Side-chain substitutions in a nanobody against L-rhamnose 1-epimerase

The target was L-rhamnose 1-epimerase from Streptomyces, an enzyme that interconverts the two anomers of the sugar L-rhamnose. The site combined helices, strands and loops, and it offered aromatic side chains, alanine-rich patches and several acidic groups.

Target sequence: MSTVPEQPSSPATRDASPGADAPRTVRRFASVIRLRPEKEAEYRALHADAWPQVLATLKRARIGNYSIFLRDGLLFSYLEYDGEDYDADQALIAADPTTQRWWELTDPCQQPVESAAAGESWAPAEEVFHLD

Starting sequence of the binder, a 121-residue nanobody: DVQLVESGGGLVQAGGSLRLSCAASGFTLSDDDMYWGRQAPGKGREWVSFILVIDGITAYASSVKGRFTISRDNAKNTLYLQMNNLKPEDTALYYCAKLEIYLVHRRDSSWGQGTQVTVSS

Computed backbone of the complex, before any changes:
Amino acid sequence: MSTVPEQPSSPATRDASPGADAPRTVRRFASVIRLRPEKEAEYRALHADAWPQVLATLKRARIGNYSIFLRDGLLFSYLEYDGEDYDADQALIAADPTTQRWWELTDPCQQPVESAAAGESWAPAEEVFHLD
Amino acid sequence: DVQLVESGGGLVQAGGSLRLSCAASGFTLSDDDMYWGRQAPGKGREWVSFILVIDGITAYASSVKGRFTISRDNAKNTLYLQMNNLKPEDTALYYCAKLEIYLVHRRDSSWGQGTQVTVSS
């Protein structure tokens, strides 16, 4: 039996067993895209009354704390994901017919930023700082 | 390094058919979610169809459903778009890409230069 370094015994009476399940890992995602200026009113109207089934699909896919910010013609998105199977959760979003129709309305409002790679839509942003 | 080369576009009369090809190199096409998009002059980009790795799920934009079919040939590492009953509004530059849906927005990566489809009335 392999031994690890011996810890000094504590007289503390605390139970070593956790009383709850371990928390899920939260992944944070940020990205940027340009909003076409002639489509701003449409984009704002769509998101002021986002379709309930699109929102329900996002919740089923473990997406939360999702915001889209607009400044100087740029849309900044931030969201958190705490699911266990990222690929399956993303496929759940992509397979939802209501979400597919939603994208038909939002995609024409958007244009990749100049720095995006050829073919990119939303450009991922690197997290350079985080505080819990 | 990933390369995607689209081909098969051209001029066709309304009601006609075309089959677009997207030859992939630098990765195994069947390991990634893939899609076709298009862009007509003066319009924003528009998704057309995608195929997922999970369960081979396919999806189509409402404007092409029933007329277009996405498929892939793993032996040739090639993605296809069969376009039937073409209409003038299908005129666009068509491109394929790896589909990334890490956010509720589609994020596409790795495109070719596209292949032009022009549908005359």

All structures and binding effects described here were computed, and none was measured. Residues are numbered sequentially along each chain, without an antibody numbering scheme. Each variant was compared with the parent sequence, meaning the best design up to that point.

1. Binder Tyr102, in the CDR3 loop, was changed to Lys. The tyrosine had only grazed target Phe29, Tyr86 and Gln90. Predicted affinity was lower than for the parent sequence, which was kept. The variant could not be placed reliably on the target, but a charged amine may have suited these largely aromatic surroundings less well than a ring.

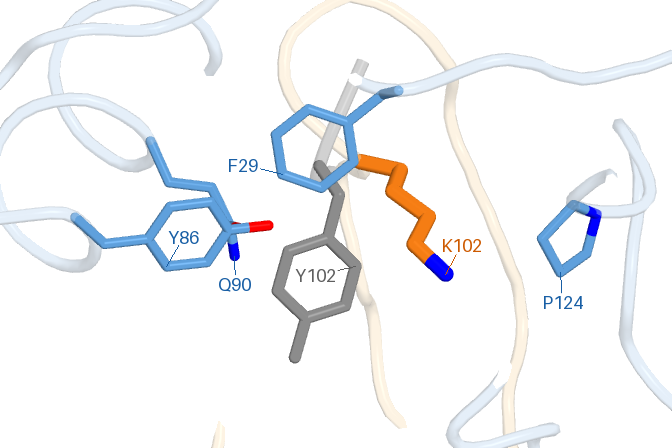
Binder Tyr102 to Lys near target Phe29, Tyr86, Gln90 and Pro124, with the old side chain gray, the new one orange and target residues blue. These views use one predicted model apiece and draw its polar contacts as dashes; a bond that most other predictions lack is treated as absent in the text.

2. Binder Ile54 to Tyr altered a CDR2 residue that rested on target Ala88 and Ala91. The predicted effect on binding was unfavorable, and isoleucine stayed. No dependable model of the complex emerged. Alanines allow a close approach to a helix, so there may have been too little room for tyrosine.

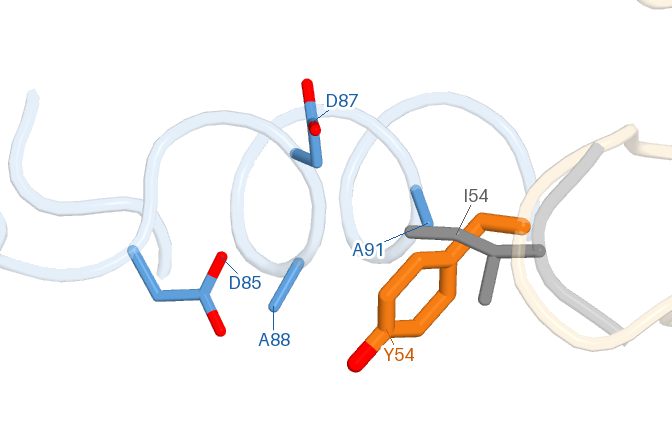
Binder Ile54 to Tyr, with target Asp85, Asp87, Ala88 and Ala91.

3. Binder Asp108 to Leu replaced a CDR3 residue in marginal contact with target Gly119, Glu120 and Ser121. Computed affinity increased greatly, and this variant became the parent sequence. Leu108 lay against target Gly119, and their backbones formed a hydrogen bond. The binder also shifted, bringing its Leu103 against target Tyr81 and Tyr86 and its Val104 against target Leu79, while giving up some helix contacts. Removing a negative charge near target Glu120 plausibly helped, although the shift made the cause hard to isolate.

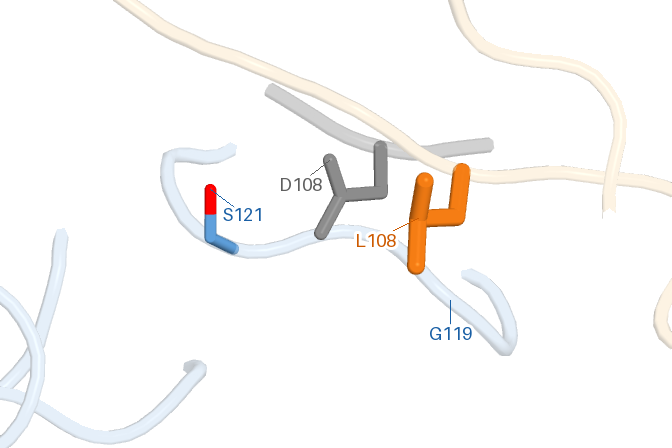
Binder Asp108 to Leu, with target Gly119 and Ser121.

4. Binder Leu52 to Phe in CDR2 was combined with His105 to Phe in CDR3. The leucine had touched target Ala91, while the histidine had hydrogen-bonded to target Ser77 and leaned on Trp122. In the calculations the pair appeared to compromise binding severely, and it was dropped. The binding arrangement was uncertain. Phenylalanine could not supply the histidine's hydrogen bond and may have been too bulky at position 52, but the two effects were not separated.

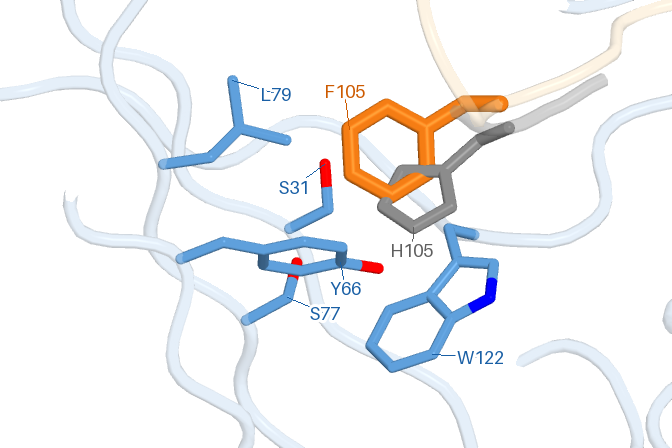
Binder His105 to Phe, with target Ser31, Tyr66, Ser77, Leu79 and Trp122.

5. Binder Leu108, which lay against target Gly119 and shared a backbone hydrogen bond with it, was changed to Lys. Predicted affinity fell sharply, so leucine remained. No reliable structure was obtained. Lysine might have seemed a good partner for nearby target Glu120, yet both Asp and Lys ranked far below Leu, suggesting that a charge of either sign was unwelcome here.

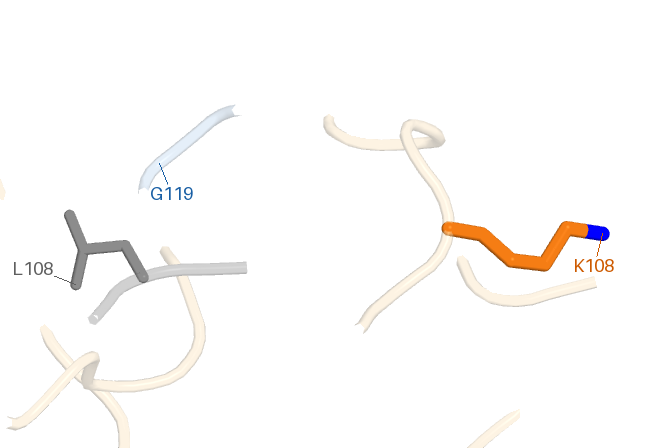
Binder Leu108 to Lys, overlaid on the parent's pose beside target Gly119.

6. Binder Arg107 to Lys was paired with Leu108 to Lys. The arginine had formed a salt bridge with target Glu120 and contacted Pro124, and the leucine had sat on target Gly119. Modelled affinity went down steeply, and neither substitution was kept. The complex could not be modelled with confidence. Since Lys108 alone had already been very costly, this variant revealed little about Lys107.

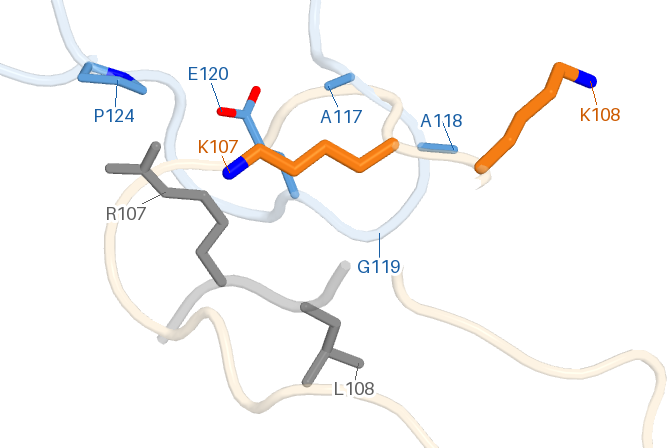
Binder Arg107 to Lys and Leu108 to Lys, overlaid on the parent's pose near target Gly119, Glu120 and Pro124.

7. Binder Leu52, in contact with target Ala91, was changed to Asp. Predicted affinity was far lower than for the parent sequence, and leucine was retained. Although the variant had no well-defined placement, burying a carboxylate against an alanine methyl group would probably strip away its water without offering a polar partner.

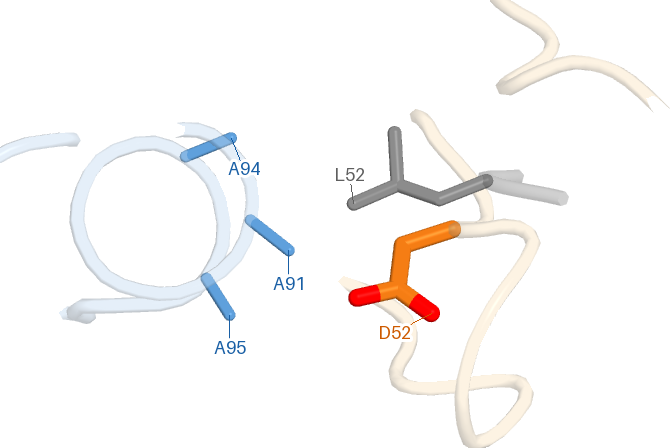
Binder Leu52 to Asp, with target Ala91, Ala94 and Ala95.

8. Binder Arg107 to Gln changed the residue that paired with target Glu120 and touched Pro124. The computed effect on binding was unfavorable, so arginine stayed. Glutamine still contacted target Glu120, but the salt bridge and the proline contact were gone. New hydrogen bonds, from binder Val104 to target Trp103 and from binder His105 to target Trp122, apparently did not compensate.

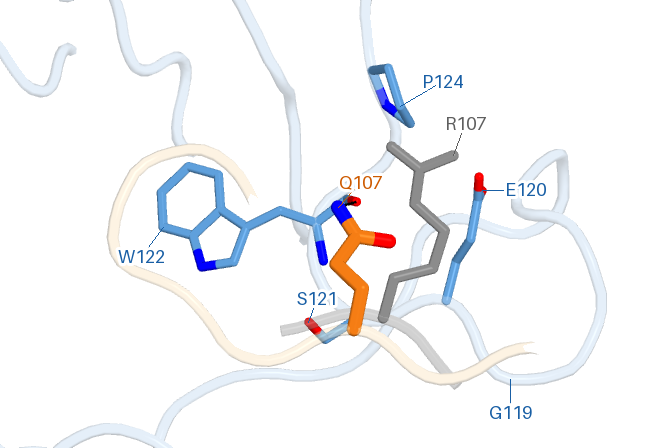
Binder Arg107 to Gln, with target Glu120, Trp122 and Pro124.

9. Binder Arg106 to Tyr was made together with Leu108 to His. The arginine had lain against target Trp103, formed a salt bridge with Asp107 and made a backbone hydrogen bond to Ser121, while the leucine had engaged target Gly119. Predicted affinity decreased greatly, and the parent sequence stood. Tyr106 kept contact with target Trp103 but offered Asp107 a hydrogen bond in place of a charge pair. His108 only brushed the target loop and lacked the backbone bond to Gly119. Either loss could have contributed.

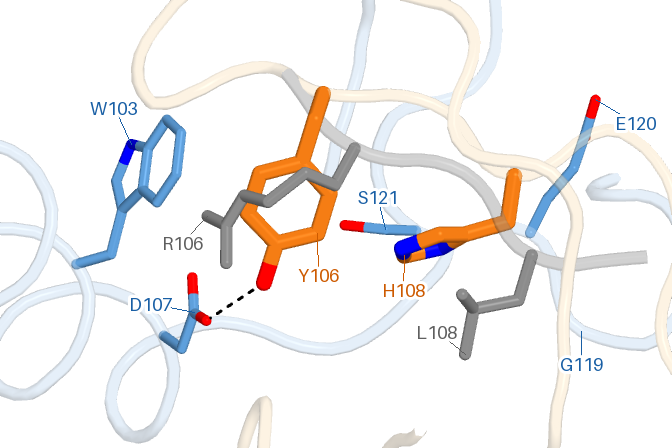
Binder Arg106 to Tyr and Leu108 to His, with target Trp103, Asp107, Gly119, Glu120 and Ser121.

10. Binder Arg106 to Tyr was next paired with Leu108 to Lys, again changing the partners of target Trp103, Asp107, Ser121 and Gly119. By prediction, the combination appeared to weaken binding greatly, and it was set aside. There was no trustworthy structure to inspect. The result agreed with that for Lys108 alone and left the tyrosine's share unknown.

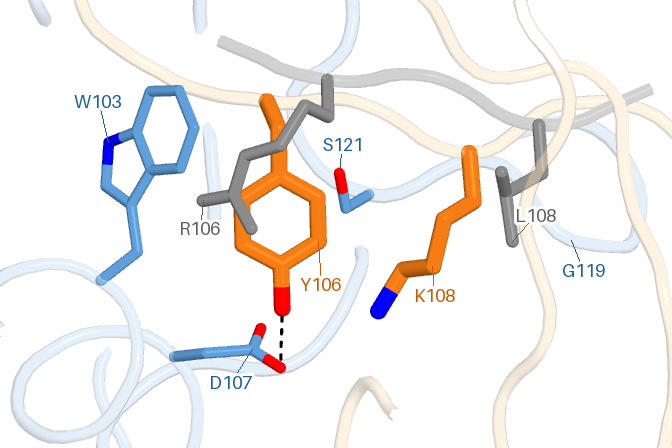
Binder Arg106 to Tyr and Leu108 to Lys, with target Trp103, Asp107, Gly119 and Ser121.

11. Binder Leu103 to Gly removed a CDR3 side chain that sat among target Phe29, Ile63, Tyr81, Tyr86 and Gln90. Computed affinity rose, and the variant became the parent sequence. The glycine backbone hydrogen-bonded to target Tyr86 and Gln90. Binder Ile101 switched its backbone bond from target Gln90 to Tyr86, binder Val104 reached target Ile63, and binder Phe50 met target Trp103. The small, flexible glycine probably let the loop settle into a fit worth more than the leucine's hydrophobic contacts.

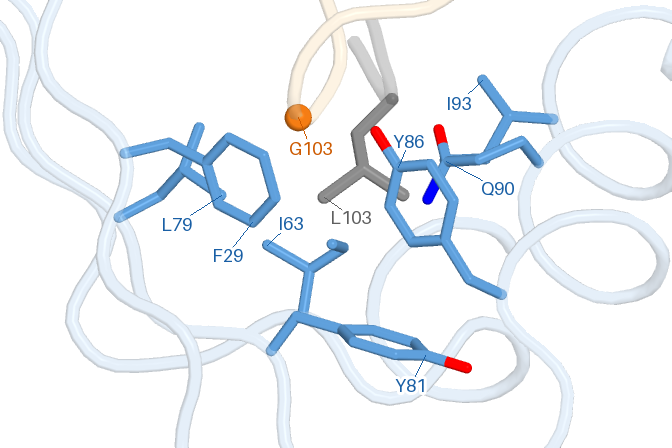
Binder Leu103 to Gly, with target Phe29, Ile63, Tyr81, Tyr86 and Gln90.

12. Binder Arg106, still against target Trp103 and paired with Asp107, was changed to Val. Predicted affinity went down sharply, and arginine was kept. Valine preserved contact with the tryptophan but could not form the salt bridge, and binder Phe50 lost its own contact with that ring. Hydrophobic contact alone therefore seemed insufficient at position 106.

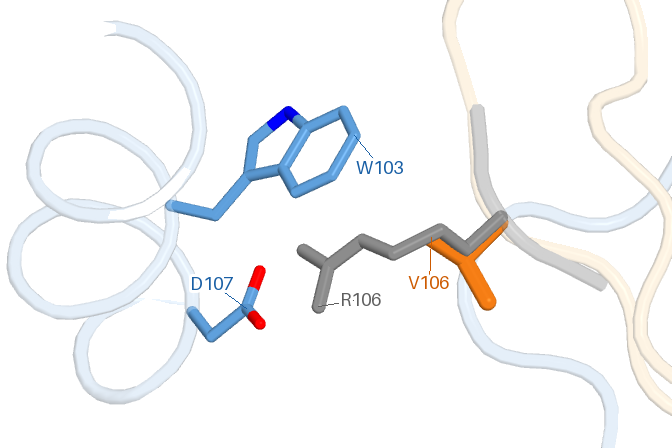
Binder Arg106 to Val, with target Trp103 and Asp107.

13. Binder Ile101 to Tyr was combined with Leu108 to Tyr, both in CDR3. The isoleucine had touched target Gln90 and made a backbone hydrogen bond to Tyr86, while the leucine by now simply rested on target Gly119. Predicted affinity was higher than for the parent sequence, and both substitutions were carried forward. Tyr101 kept the isoleucine's contacts and added target Ala94, and Tyr108 restored the backbone bond to target Gly119. Binder Phe50 and Ala59 also reached target Gln100, and binder Leu52 reached target Ala95. Broader coverage of the helices may have helped, but neither tyrosine could be credited alone.

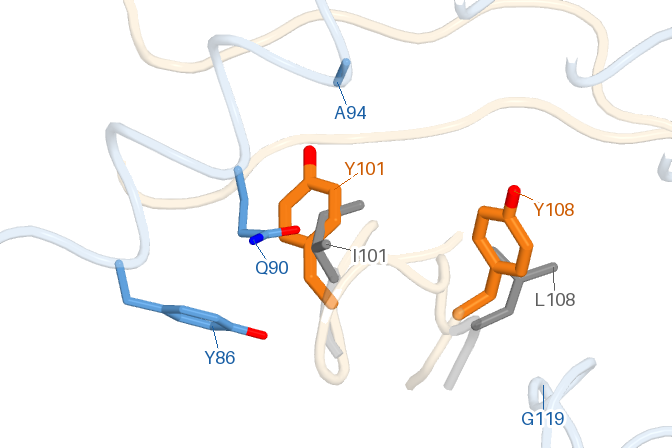
Binder Ile101 to Tyr and Leu108 to Tyr, with target Tyr86, Gln90, Ala94 and Gly119.

14. Binder Arg106 to Ser shortened the side chain that contacted target Trp103 and paired with Asp107. The predicted effect on binding was strongly unfavorable, and the parent sequence was retained. No convincing bound structure resulted. Serine was presumably too short to cover the tryptophan, and it had no charge to offer the aspartate.

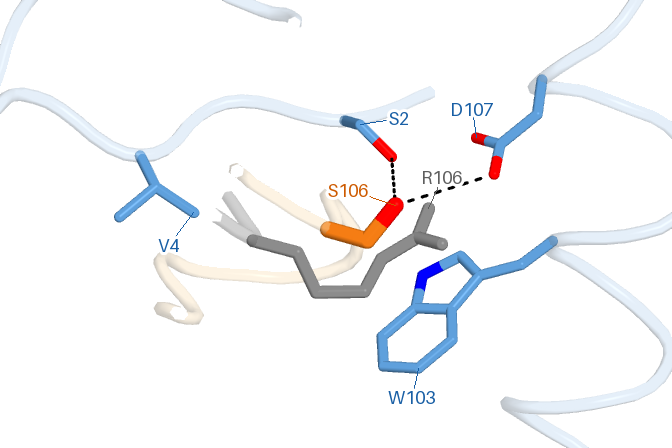
Binder Arg106 to Ser, with target Ser2, Val4, Trp103 and Asp107.

15. Binder Gly103 to Tyr was made with His105 to Met. The glycine backbone had bonded to target Tyr86 and Gln90, and the histidine had bonded to target Ser77 while touching Trp122. Computed affinity decreased greatly, and both substitutions were discarded. The binder's placement was unresolved. Tyrosine may have crowded the loop, or methionine may have failed to replace the histidine's polar contact, or both.

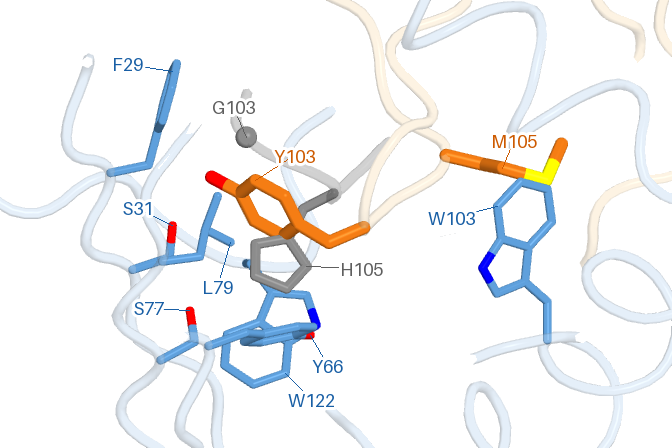
Binder Gly103 to Tyr and His105 to Met, overlaid on the parent's pose near target Phe29, Tyr66, Ser77 and Trp122.

16. Binder Gly103, with its backbone bonds to target Tyr86 and Gln90, was changed to Lys. In the modelling this appeared to impair binding severely, so glycine stayed. The new contacts could not be assigned with confidence. Together with the earlier preference for Gly over Leu, the result suggested that the loop fitted best with no side chain here.

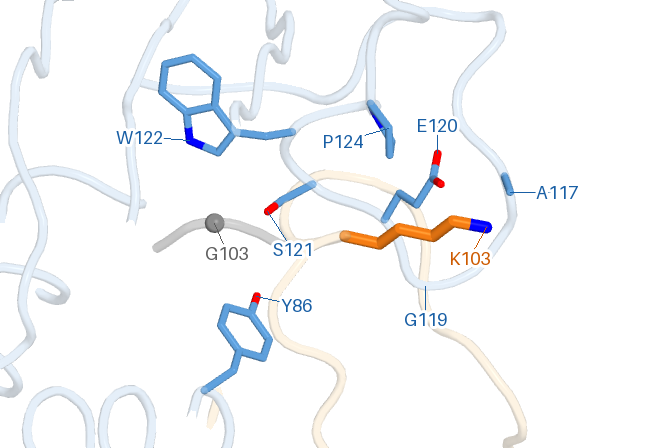
Binder Gly103 to Lys, overlaid on the parent's pose with target Tyr86, Glu120, Trp122 and Pro124.

17. Binder Arg106 to Gly removed the side chain that engaged target Trp103 and Asp107. Predicted affinity fell steeply, and the parent sequence was unchanged. Glycine lost both interactions and only skimmed target Ser121. As with Val and Ser, the likely explanation was the absence of a long, positively charged group able to serve both partners.

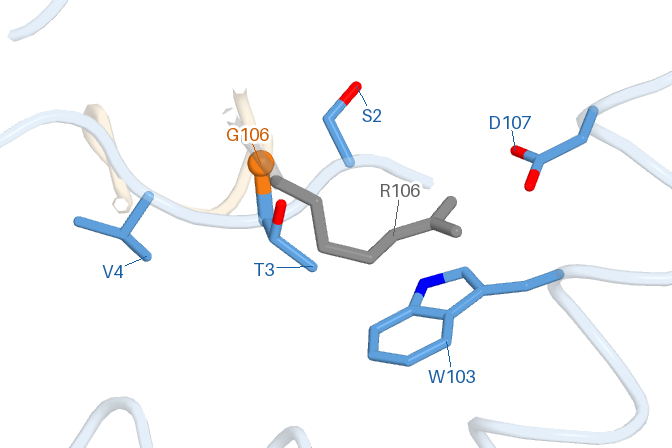
Binder Arg106 to Gly, with target Ser2, Thr3, Val4, Trp103 and Asp107.

The best design overall was variant 13, which differed from the start by Ile101 to Tyr, Leu103 to Gly and Asp108 to Tyr. Its predicted binding was far better than that of the starting design, and its interface was modelled with confidence.

Final sequence: DVQLVESGGGLVQAGGSLRLSCAASGFTLSDDDMYWGRQAPGKGREWVSFILVIDGITAYASSVKGRFTISRDNAKNTLYLQMNNLKPEDTALYYCAKLEYYGVHRRYSSWGQGTQVTVSS

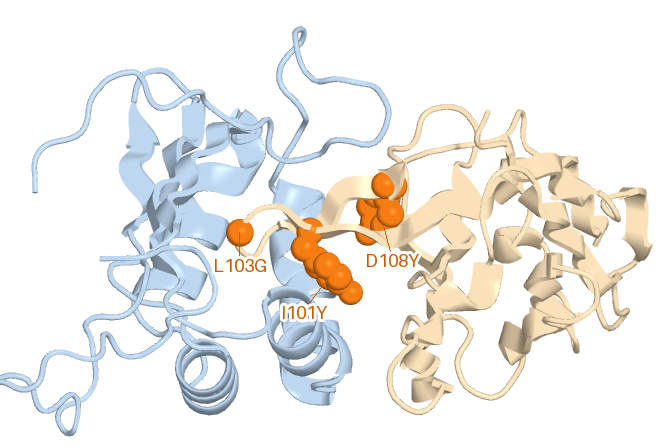
The whole final complex, with the target pale blue, the binder pale orange and the side chains that differ from the start shown as orange spheres.

Against this target, the predictions favored an interface led by CDR3. The clearest preference was for arginine at binder position 106, lying against target Trp103 and pairing with Asp107. Glycine was preferred at binder position 103, where the backbone bonded to target Tyr86 and Gln90. Binder position 108 did well with an uncharged, bulky residue beside target Gly119, either Leu or, in combination with binder Tyr101, Tyr. Binder Arg107 outranked Gln next to target Glu120, although the final model showed contact there without a salt bridge. Binder Val104 sat among hydrophobic target residues and binder His105 bonded to target Ser77, but neither was varied alone.

In CDR2, the predictions favored keeping aliphatic Leu52 and Ile54 against the target's alanine-rich helix. They argued against Asp at binder position 52, Tyr at 54, Lys at 102, a large side chain at 103, a short neutral residue at 106, and a charge of either sign at 108.